# Reshaping a minibinder against a carboxymuconolactone decarboxylase-like protein

A tryptophan, the bulkiest of side chains, sits near the end of the target, a carboxymuconolactone decarboxylase-like domain-containing protein. Shortly before it in the chain come a phenylalanine, an arginine and a leucine, and beyond it lies a terminal loop.

Target sequence: MNKDTPADLTKEARAYLNKIEQTRGYTLDMHRIMAAADFEWLTEYNKFIEATYTGQRNLDRKTKELLQVVVETALRADVEQIQEHIRLAIHEGATPTEVLEAMETVIAPMGALAFRRGLQAWATEMGIDT

Starting minibinder, 70 residues: SRDNEKKPFGGLTWAEQRRADRIELRQVIRRLQRAIAALQAAGPTPENIRKIEELRTAIRHLRRLVRALS

Folding the sequences together gives this model.
């Protein structure tokens, strides 16, 4: 059972969150909140995400996860969100160095300050305290 | 030179932005160096040795970027 799942969820919504975690390897706060607040919307949103990111398409999952690391680093997403995509990129075959190189592409357009947040997520995923 | 041109919307020249980026990257390098020192103090387990090698690789990449921003 996912420890972060709200206790007030229906059985259907709880089972759905568990399925998302097994399929994608993570859940976000947004998934857990929307499972309680608007479950039907969550199922439609998740179909869109699966079609874009996890389905068999031309661009492989490793590349899509590296692109998510870059986008979320540039947007200054929470460290946890960046870290989940780092974890998934590595699971799909990216090396820690390849993740670092992907994040470096953020510096020219966004400045090194944006890059530092991604680097914090990278270090955390590596089990390194900074 | 174009170094003195201001960036759109930022208020900094391109040279000022490169300097700010170098400062930030050097701060990151120092943090990674401290992480290496902490791992060395914790002892040479295989996992700690692996983490140190990853950090050294990261520092090498960052130093290359700092030189490119000079």

All structures and binding effects described here came from computation, not experiment. Each step mutated the working design, meaning the best binder so far, and was judged against it.

## Step 1: A35L/H61L

The A35L/H61L variant, modelled with the target, was seemingly a weaker binder and was dropped. Each binder helix gained a hydrophobic leucine, replacing a small alanine on the first and a polar histidine on the second. Neither the start nor the variant could be placed reliably on the target, so contacts offered no explanation.

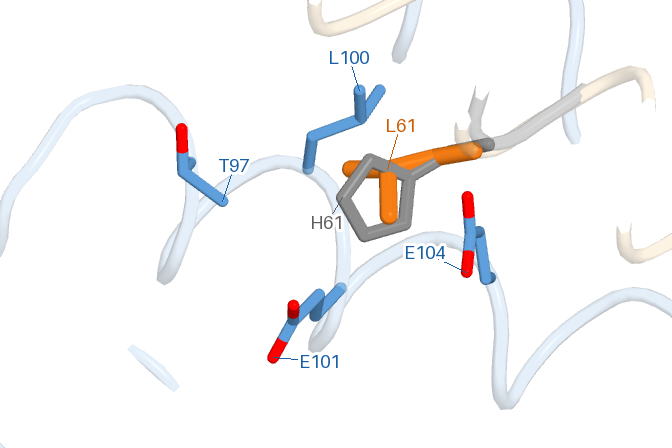
H61L near target Thr97, Leu100, Glu101 and Glu104, with the old side chain gray, the new one orange and target residues blue. Each close-up shows one of several predicted models, with close polar atoms joined by dashes; the discussion ignores those that don't recur across predictions.

## Step 2: L25F

L25F was predicted to be detrimental to binding and was set aside. It put a rigid aromatic ring in place of a leucine on the binder's first helix. The added bulk may have fitted poorly, but there was no dependable complex in which to check.

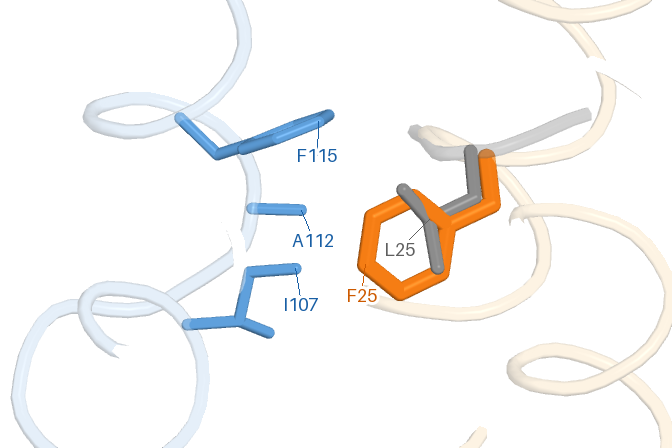
L25F beside target Ile107, Ala112 and Phe115.

## Step 3: A35Q/A58V

Following A35Q/A58V, the target was expected to be bound worse, so both alanines stayed. The binder's first helix had received a longer, polar side chain and its second a branched, hydrophobic one. With the binding geometry unresolved, neither could be singled out.

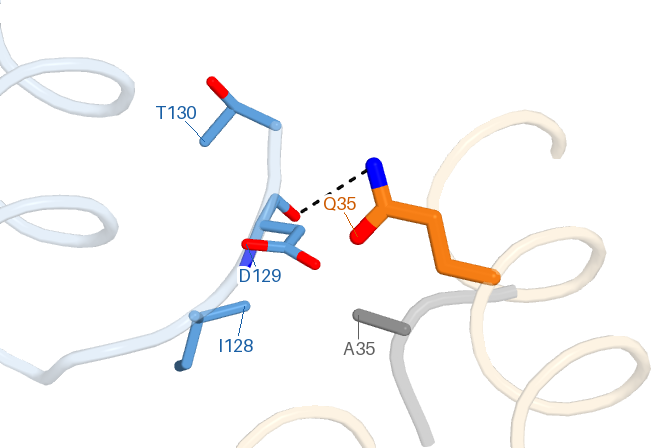
A35Q with target Ile128, Asp129 and Thr130.

## Step 4: R31E

In the model, the R31E variant seemed no different as a binder and was not kept. Turning a positive charge negative on the binder's first helix left its placement as uncertain as before.

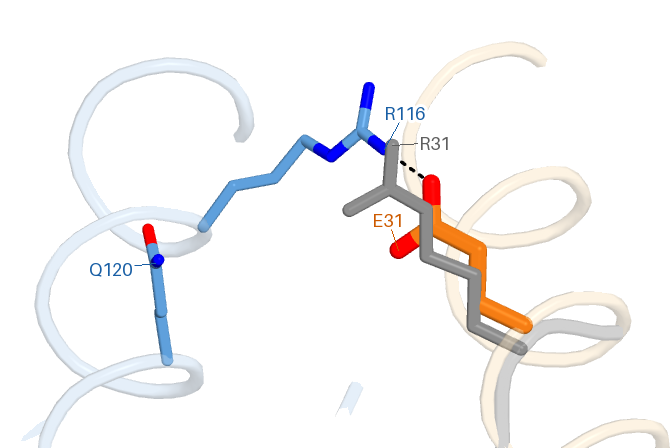
R31E near target Arg116 and Gln120.

## Step 5: D21L/H61K

Relative to the working design, D21L/H61K was computed to harm binding and was discarded. The binder lost an acid from its first helix and gained a base on its second, becoming more positive overall. No trustworthy contacts were available to show whether that mattered.

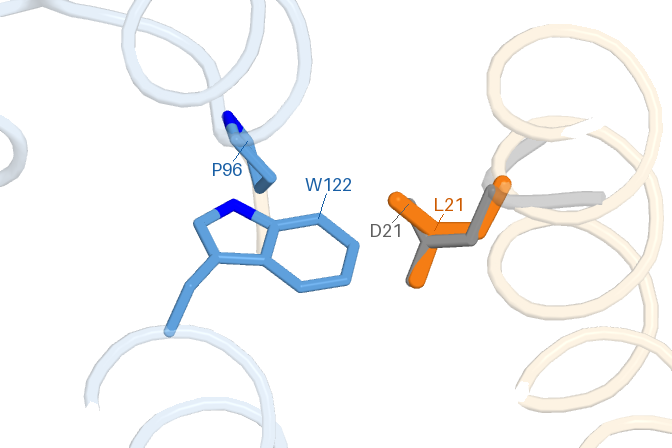
D21L with target Pro96 and Trp122, the old binder superimposed on the new pose.

## Step 6: L65K

After L65K, the target was predicted to be bound less well, and the start remained the working design. A flexible, charged lysine replaced leucine late in the binder's second helix. Lost hydrophobic packing was one possible cause, although the complex was too uncertain to confirm it.

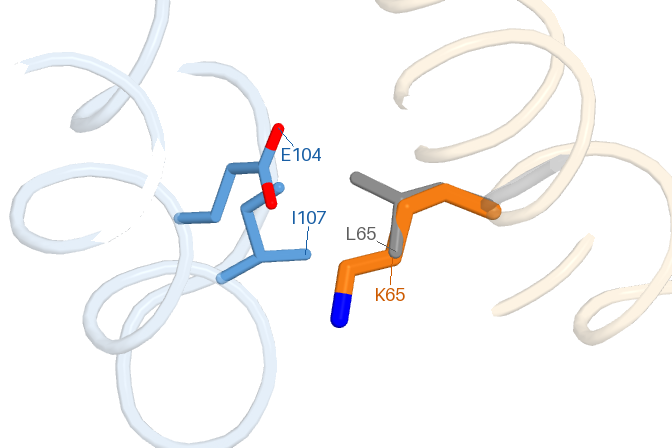
L65K beside target Glu104 and Ile107.

## Step 7: F9M/V28I

The modelled F9M/V28I variant appeared to be a stronger binder and became the working design. It also settled into a well-defined position on the target. Ile28, on the binder's first helix, lay against target Phe115, Arg116 and Leu119, whereas Met9, in a binder loop, made no lasting contact.

Isoleucine is one carbon larger than valine and plausibly reached this largely hydrophobic patch more fully. The contacts thus pointed to position 28, although this step did not separate the two mutations.

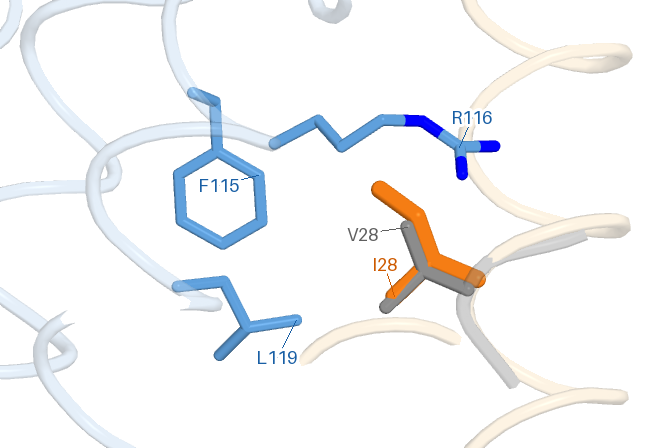
V28I with target Phe115, Arg116 and Leu119.

## Step 8: L62V

L62V was predicted to be neutral for binding, so leucine stayed. From the binder's second helix, Leu62 rested against target Phe115, which the shorter valine only grazed. Loosening this contact apparently cost little.

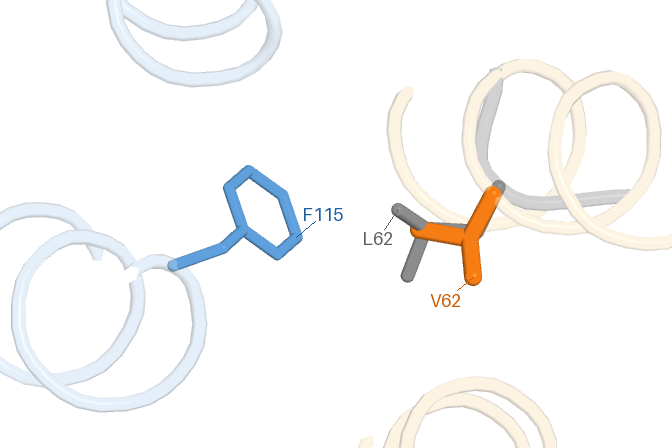
L62V next to target Phe115.

## Step 9: E24K/K51Y

Following E24K/K51Y, the target was expected to be bound far worse, and the pair was rejected. Glu24, on the binder's first helix, had formed a salt bridge with target Arg116 while touching Ala112 and Leu113. Lys51, on the second helix, had hydrogen-bonded to the backbone of target Gly127 and leaned on that residue and Ile128.

The variant no longer had a clear binding mode. Lysine at 24 could repel the target's arginine, and tyrosine at 51 might not reproduce the backbone bond. Either or both could have been responsible.

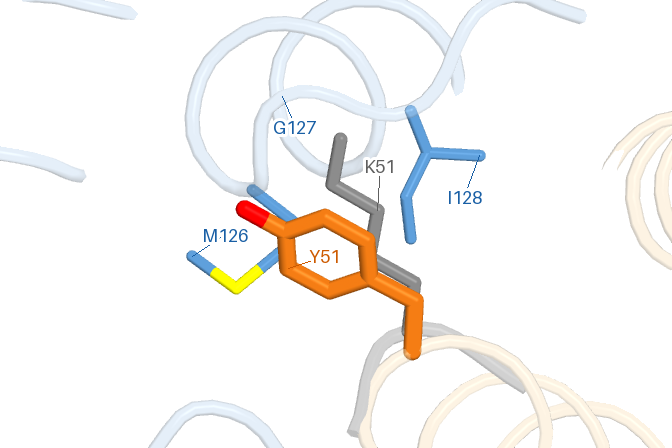
K51Y with target Met126, Gly127 and Ile128, the variant superimposed on the earlier design's pose.

## Step 10: E24V/A35N

Modelled in complex, the E24V/A35N variant seemed to bind about as well and was not adopted. Binder Val24 kept the packing against target Ala112 and Leu113 but gave up the salt bridge. Binder Asn35, like the alanine before it, only brushed target Ile128 and Asp129, and now Thr130 as well.

Meanwhile, binder Arg31 no longer sat close to the like charge of target Arg116. That relief may have offset the lost bridge, or the bridge may have been worth little.

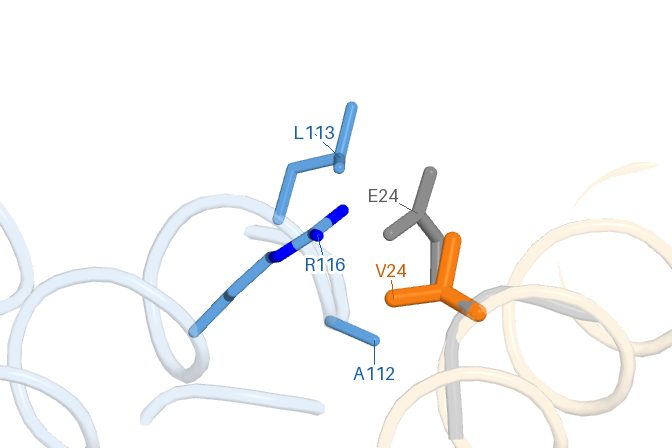
E24V with target Ala112, Leu113 and Arg116.

## Step 11: L32I

L32I was computed to be detrimental to binding and was dropped. Leu32, on the binder's first helix, had pressed against target Leu119, but the variant could not be positioned with confidence. Isoleucine has the same atoms as leucine and branches nearer the backbone, so shape probably mattered here.

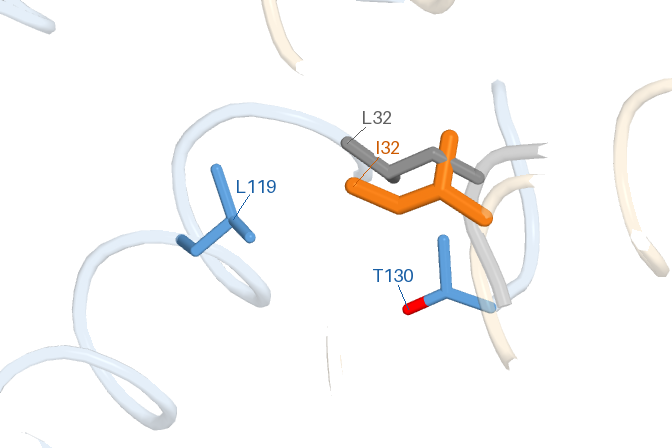
L32I near target Leu119 and Thr130.

## Step 12: D21W

With D21W, the target was predicted to be bound far worse, so aspartate was retained. Asp21, on the binder's first helix, had nestled against target Gly111 and Ala112 and hydrogen-bonded to the Ala112 backbone. The variant had no settled placement. A short carboxylate suits so close an approach to the main chain, whereas tryptophan probably crowded it and could not accept the same bond.

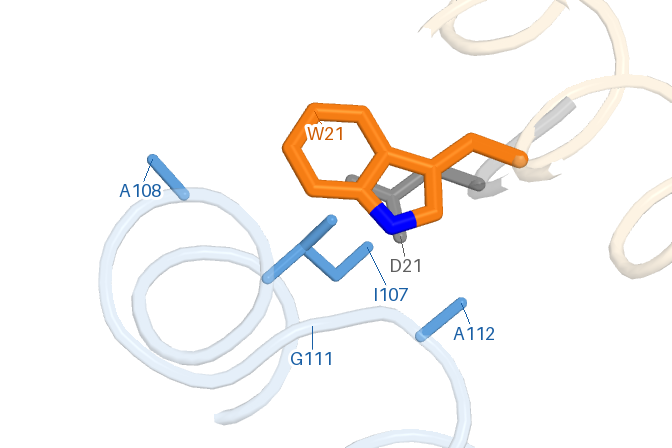
D21W with target Ile107, Ala108, Gly111 and Ala112.

## Step 13: E54R

The E54R variant was seemingly a stronger binder in the model and was carried forward. On the binder's second helix, Glu54 had touched target Pro96, while Arg54 lay against Met126. Both partners are nonpolar, so arginine's longer hydrocarbon stem may have suited them better than a carboxylate held nearby.

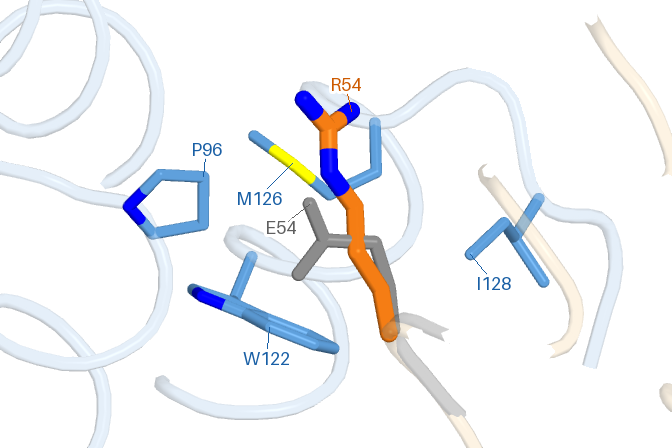
E54R among target Pro96, Trp122, Met126 and Ile128.

## Step 14: I28L

I28L was predicted to benefit binding and joined the working design. Binder Leu28 met the same target residues as isoleucine had, namely Phe115, Arg116 and Leu119. Elsewhere, binder Arg31 gained a hydrogen bond to target Gln120. Leucine's shape, or its greater preference for helices, may have seated this stretch more snugly without changing its packing partners.

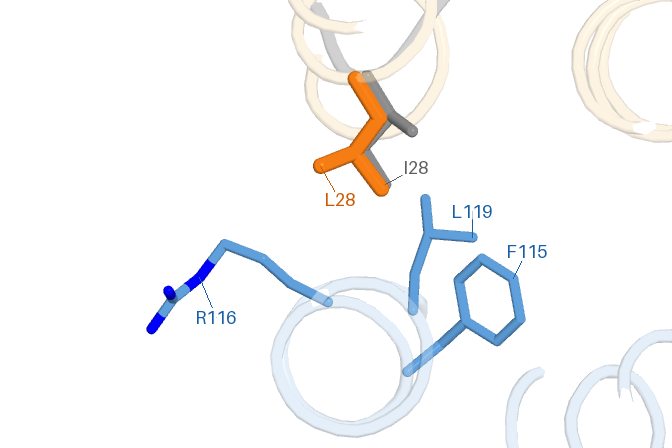
I28L with target Phe115, Arg116 and Leu119.

## Step 15: K51V

Following K51V, the target was expected to be bound far worse, and lysine stayed. Valine could not supply the hydrogen bond from binder Lys51 to the backbone of target Gly127, and was probably too short to lie along Gly127 and Ile128. No reliable complex emerged. Losing this lysine might therefore have been enough to account for step 9, though E24K could also have contributed there.

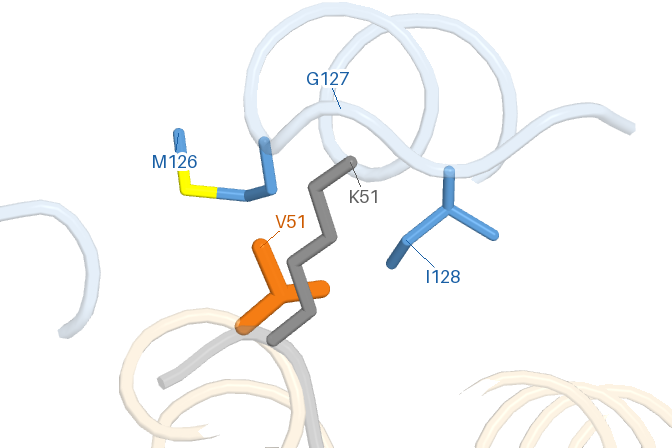
K51V beside target Met126, Gly127 and Ile128.

## Step 16: R31E

Modelled in the updated background, the R31E variant again seemed no different as a binder and was passed over. Binder Arg31 had hydrogen-bonded to target Gln120 while sitting near the positive Arg116. Glu31 turned that repulsion into a salt bridge but lost the hydrogen bond. The effects may have cancelled, and exposed salt bridges often gain little because water already satisfies both charges.

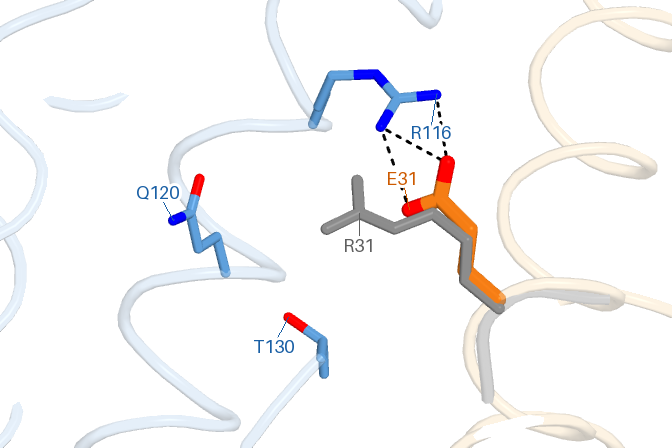
R31E with target Arg116, Gln120 and Thr130.

## Step 17: R54L

Relative to the working design, R54L was computed to be beneficial and was kept. Binder Arg54 by now touched both target Pro96 and Met126, and leucine preserved those contacts without bringing a charge. The progression from glutamate through arginine to leucine suggested that this part of the target preferred a hydrophobic partner.

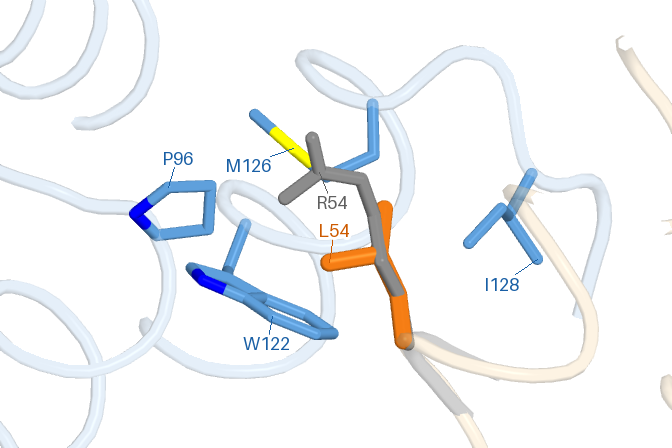
R54L among target Pro96, Trp122, Met126 and Ile128.

## Step 18: R31M/L65I

After R31M/L65I, the target was predicted to be bound better, and both mutations were adopted. Binder Arg31 had been hydrogen-bonded to target Gln120 and Thr130, still close to Arg116. Met31 gave up those bonds, removed the charge conflict and settled against target Leu119 and Thr130.

On the binder's second helix, Ile65 touched target Glu104 as leucine had, and binder His61 gained packing against that glutamate. Methionine may have offered hydrophobic contact that Glu31 could not, but the gain could have come from either helix.

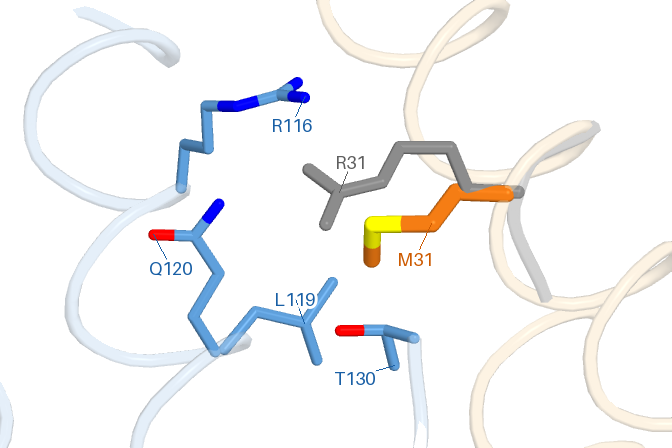
R31M with target Arg116, Leu119, Gln120 and Thr130.

## Step 19: M9F

The modelled M9F variant appeared no different as a binder, so methionine remained. Neither side chain engaged the target consistently from this binder loop. Because the mutation undid half of step 7 at no apparent cost, it supported V28I as the source of that gain, albeit in a changed background.

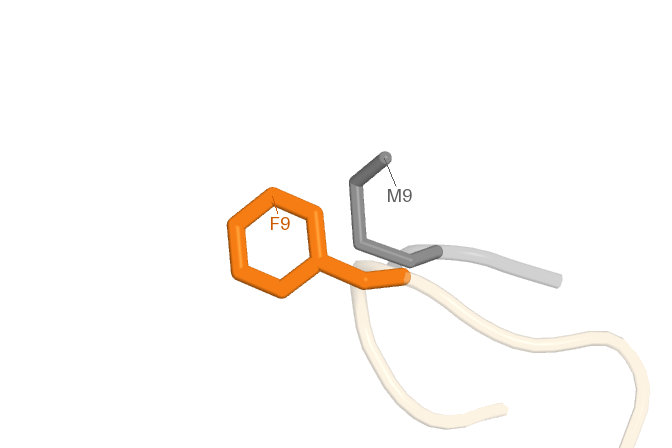
M9F, with no target residue near enough to be drawn.

## The resulting design

The best design came from step 18 and carried F9M/V28L/R31M/E54L/L65I relative to the start. It was predicted to bind far better than the start, with a confidently modelled interface.

Final sequence: SRDNEKKPMGGLTWAEQRRADRIELRQLIRMLQRAIAALQAAGPTPENIRKIELLRTAIRHLRRIVRALS

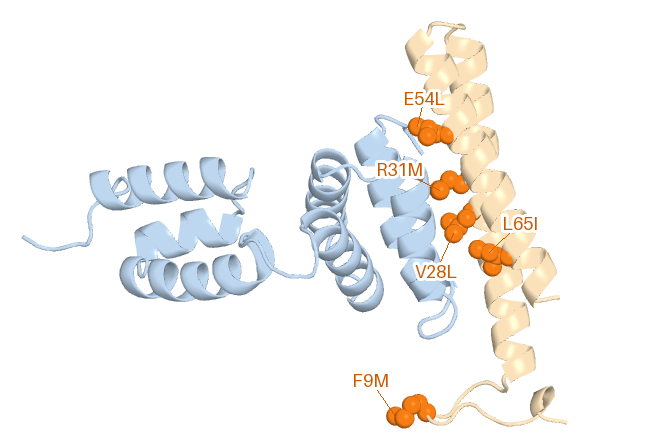
The whole final complex, with the target pale blue, the binder pale orange and side chains that differ from the start as orange spheres.

## What this target wants from a binder

The predictions favored a hydrophobic center over target Phe115 and Leu119, supplied by binder Leu25, Leu28, Met31 and Leu32, with the more forgiving Leu62 alongside. Shape counted, since leucine was preferred to isoleucine at both 28 and 32. Leucine was also the best residue tried at binder position 54, facing target Pro96 and Met126. Along the same helix, binder Leu55 met target Ile128, the small Ala58 lay against target Trp122, and His61 and Ile65 met target Glu104, the histidine with a hydrogen bond.

Flanking that center, the models favored polar side chains that bond to the target's backbone: a short aspartate at binder position 21 for Ala112, and a long lysine at 51 for Gly127. Salt bridges to target Arg116 seemed less important, as variants that lost or gained one fared about the same.

The predictions argued most strongly against a bulky ring at binder position 21 and against replacing Lys51. They also disfavored phenylalanine at 25 and lysine at 65, though only the starting background was tested. A positive charge at 24 or 31, near target Arg116, was suspect on chemical grounds, but was never shown to be harmful on its own.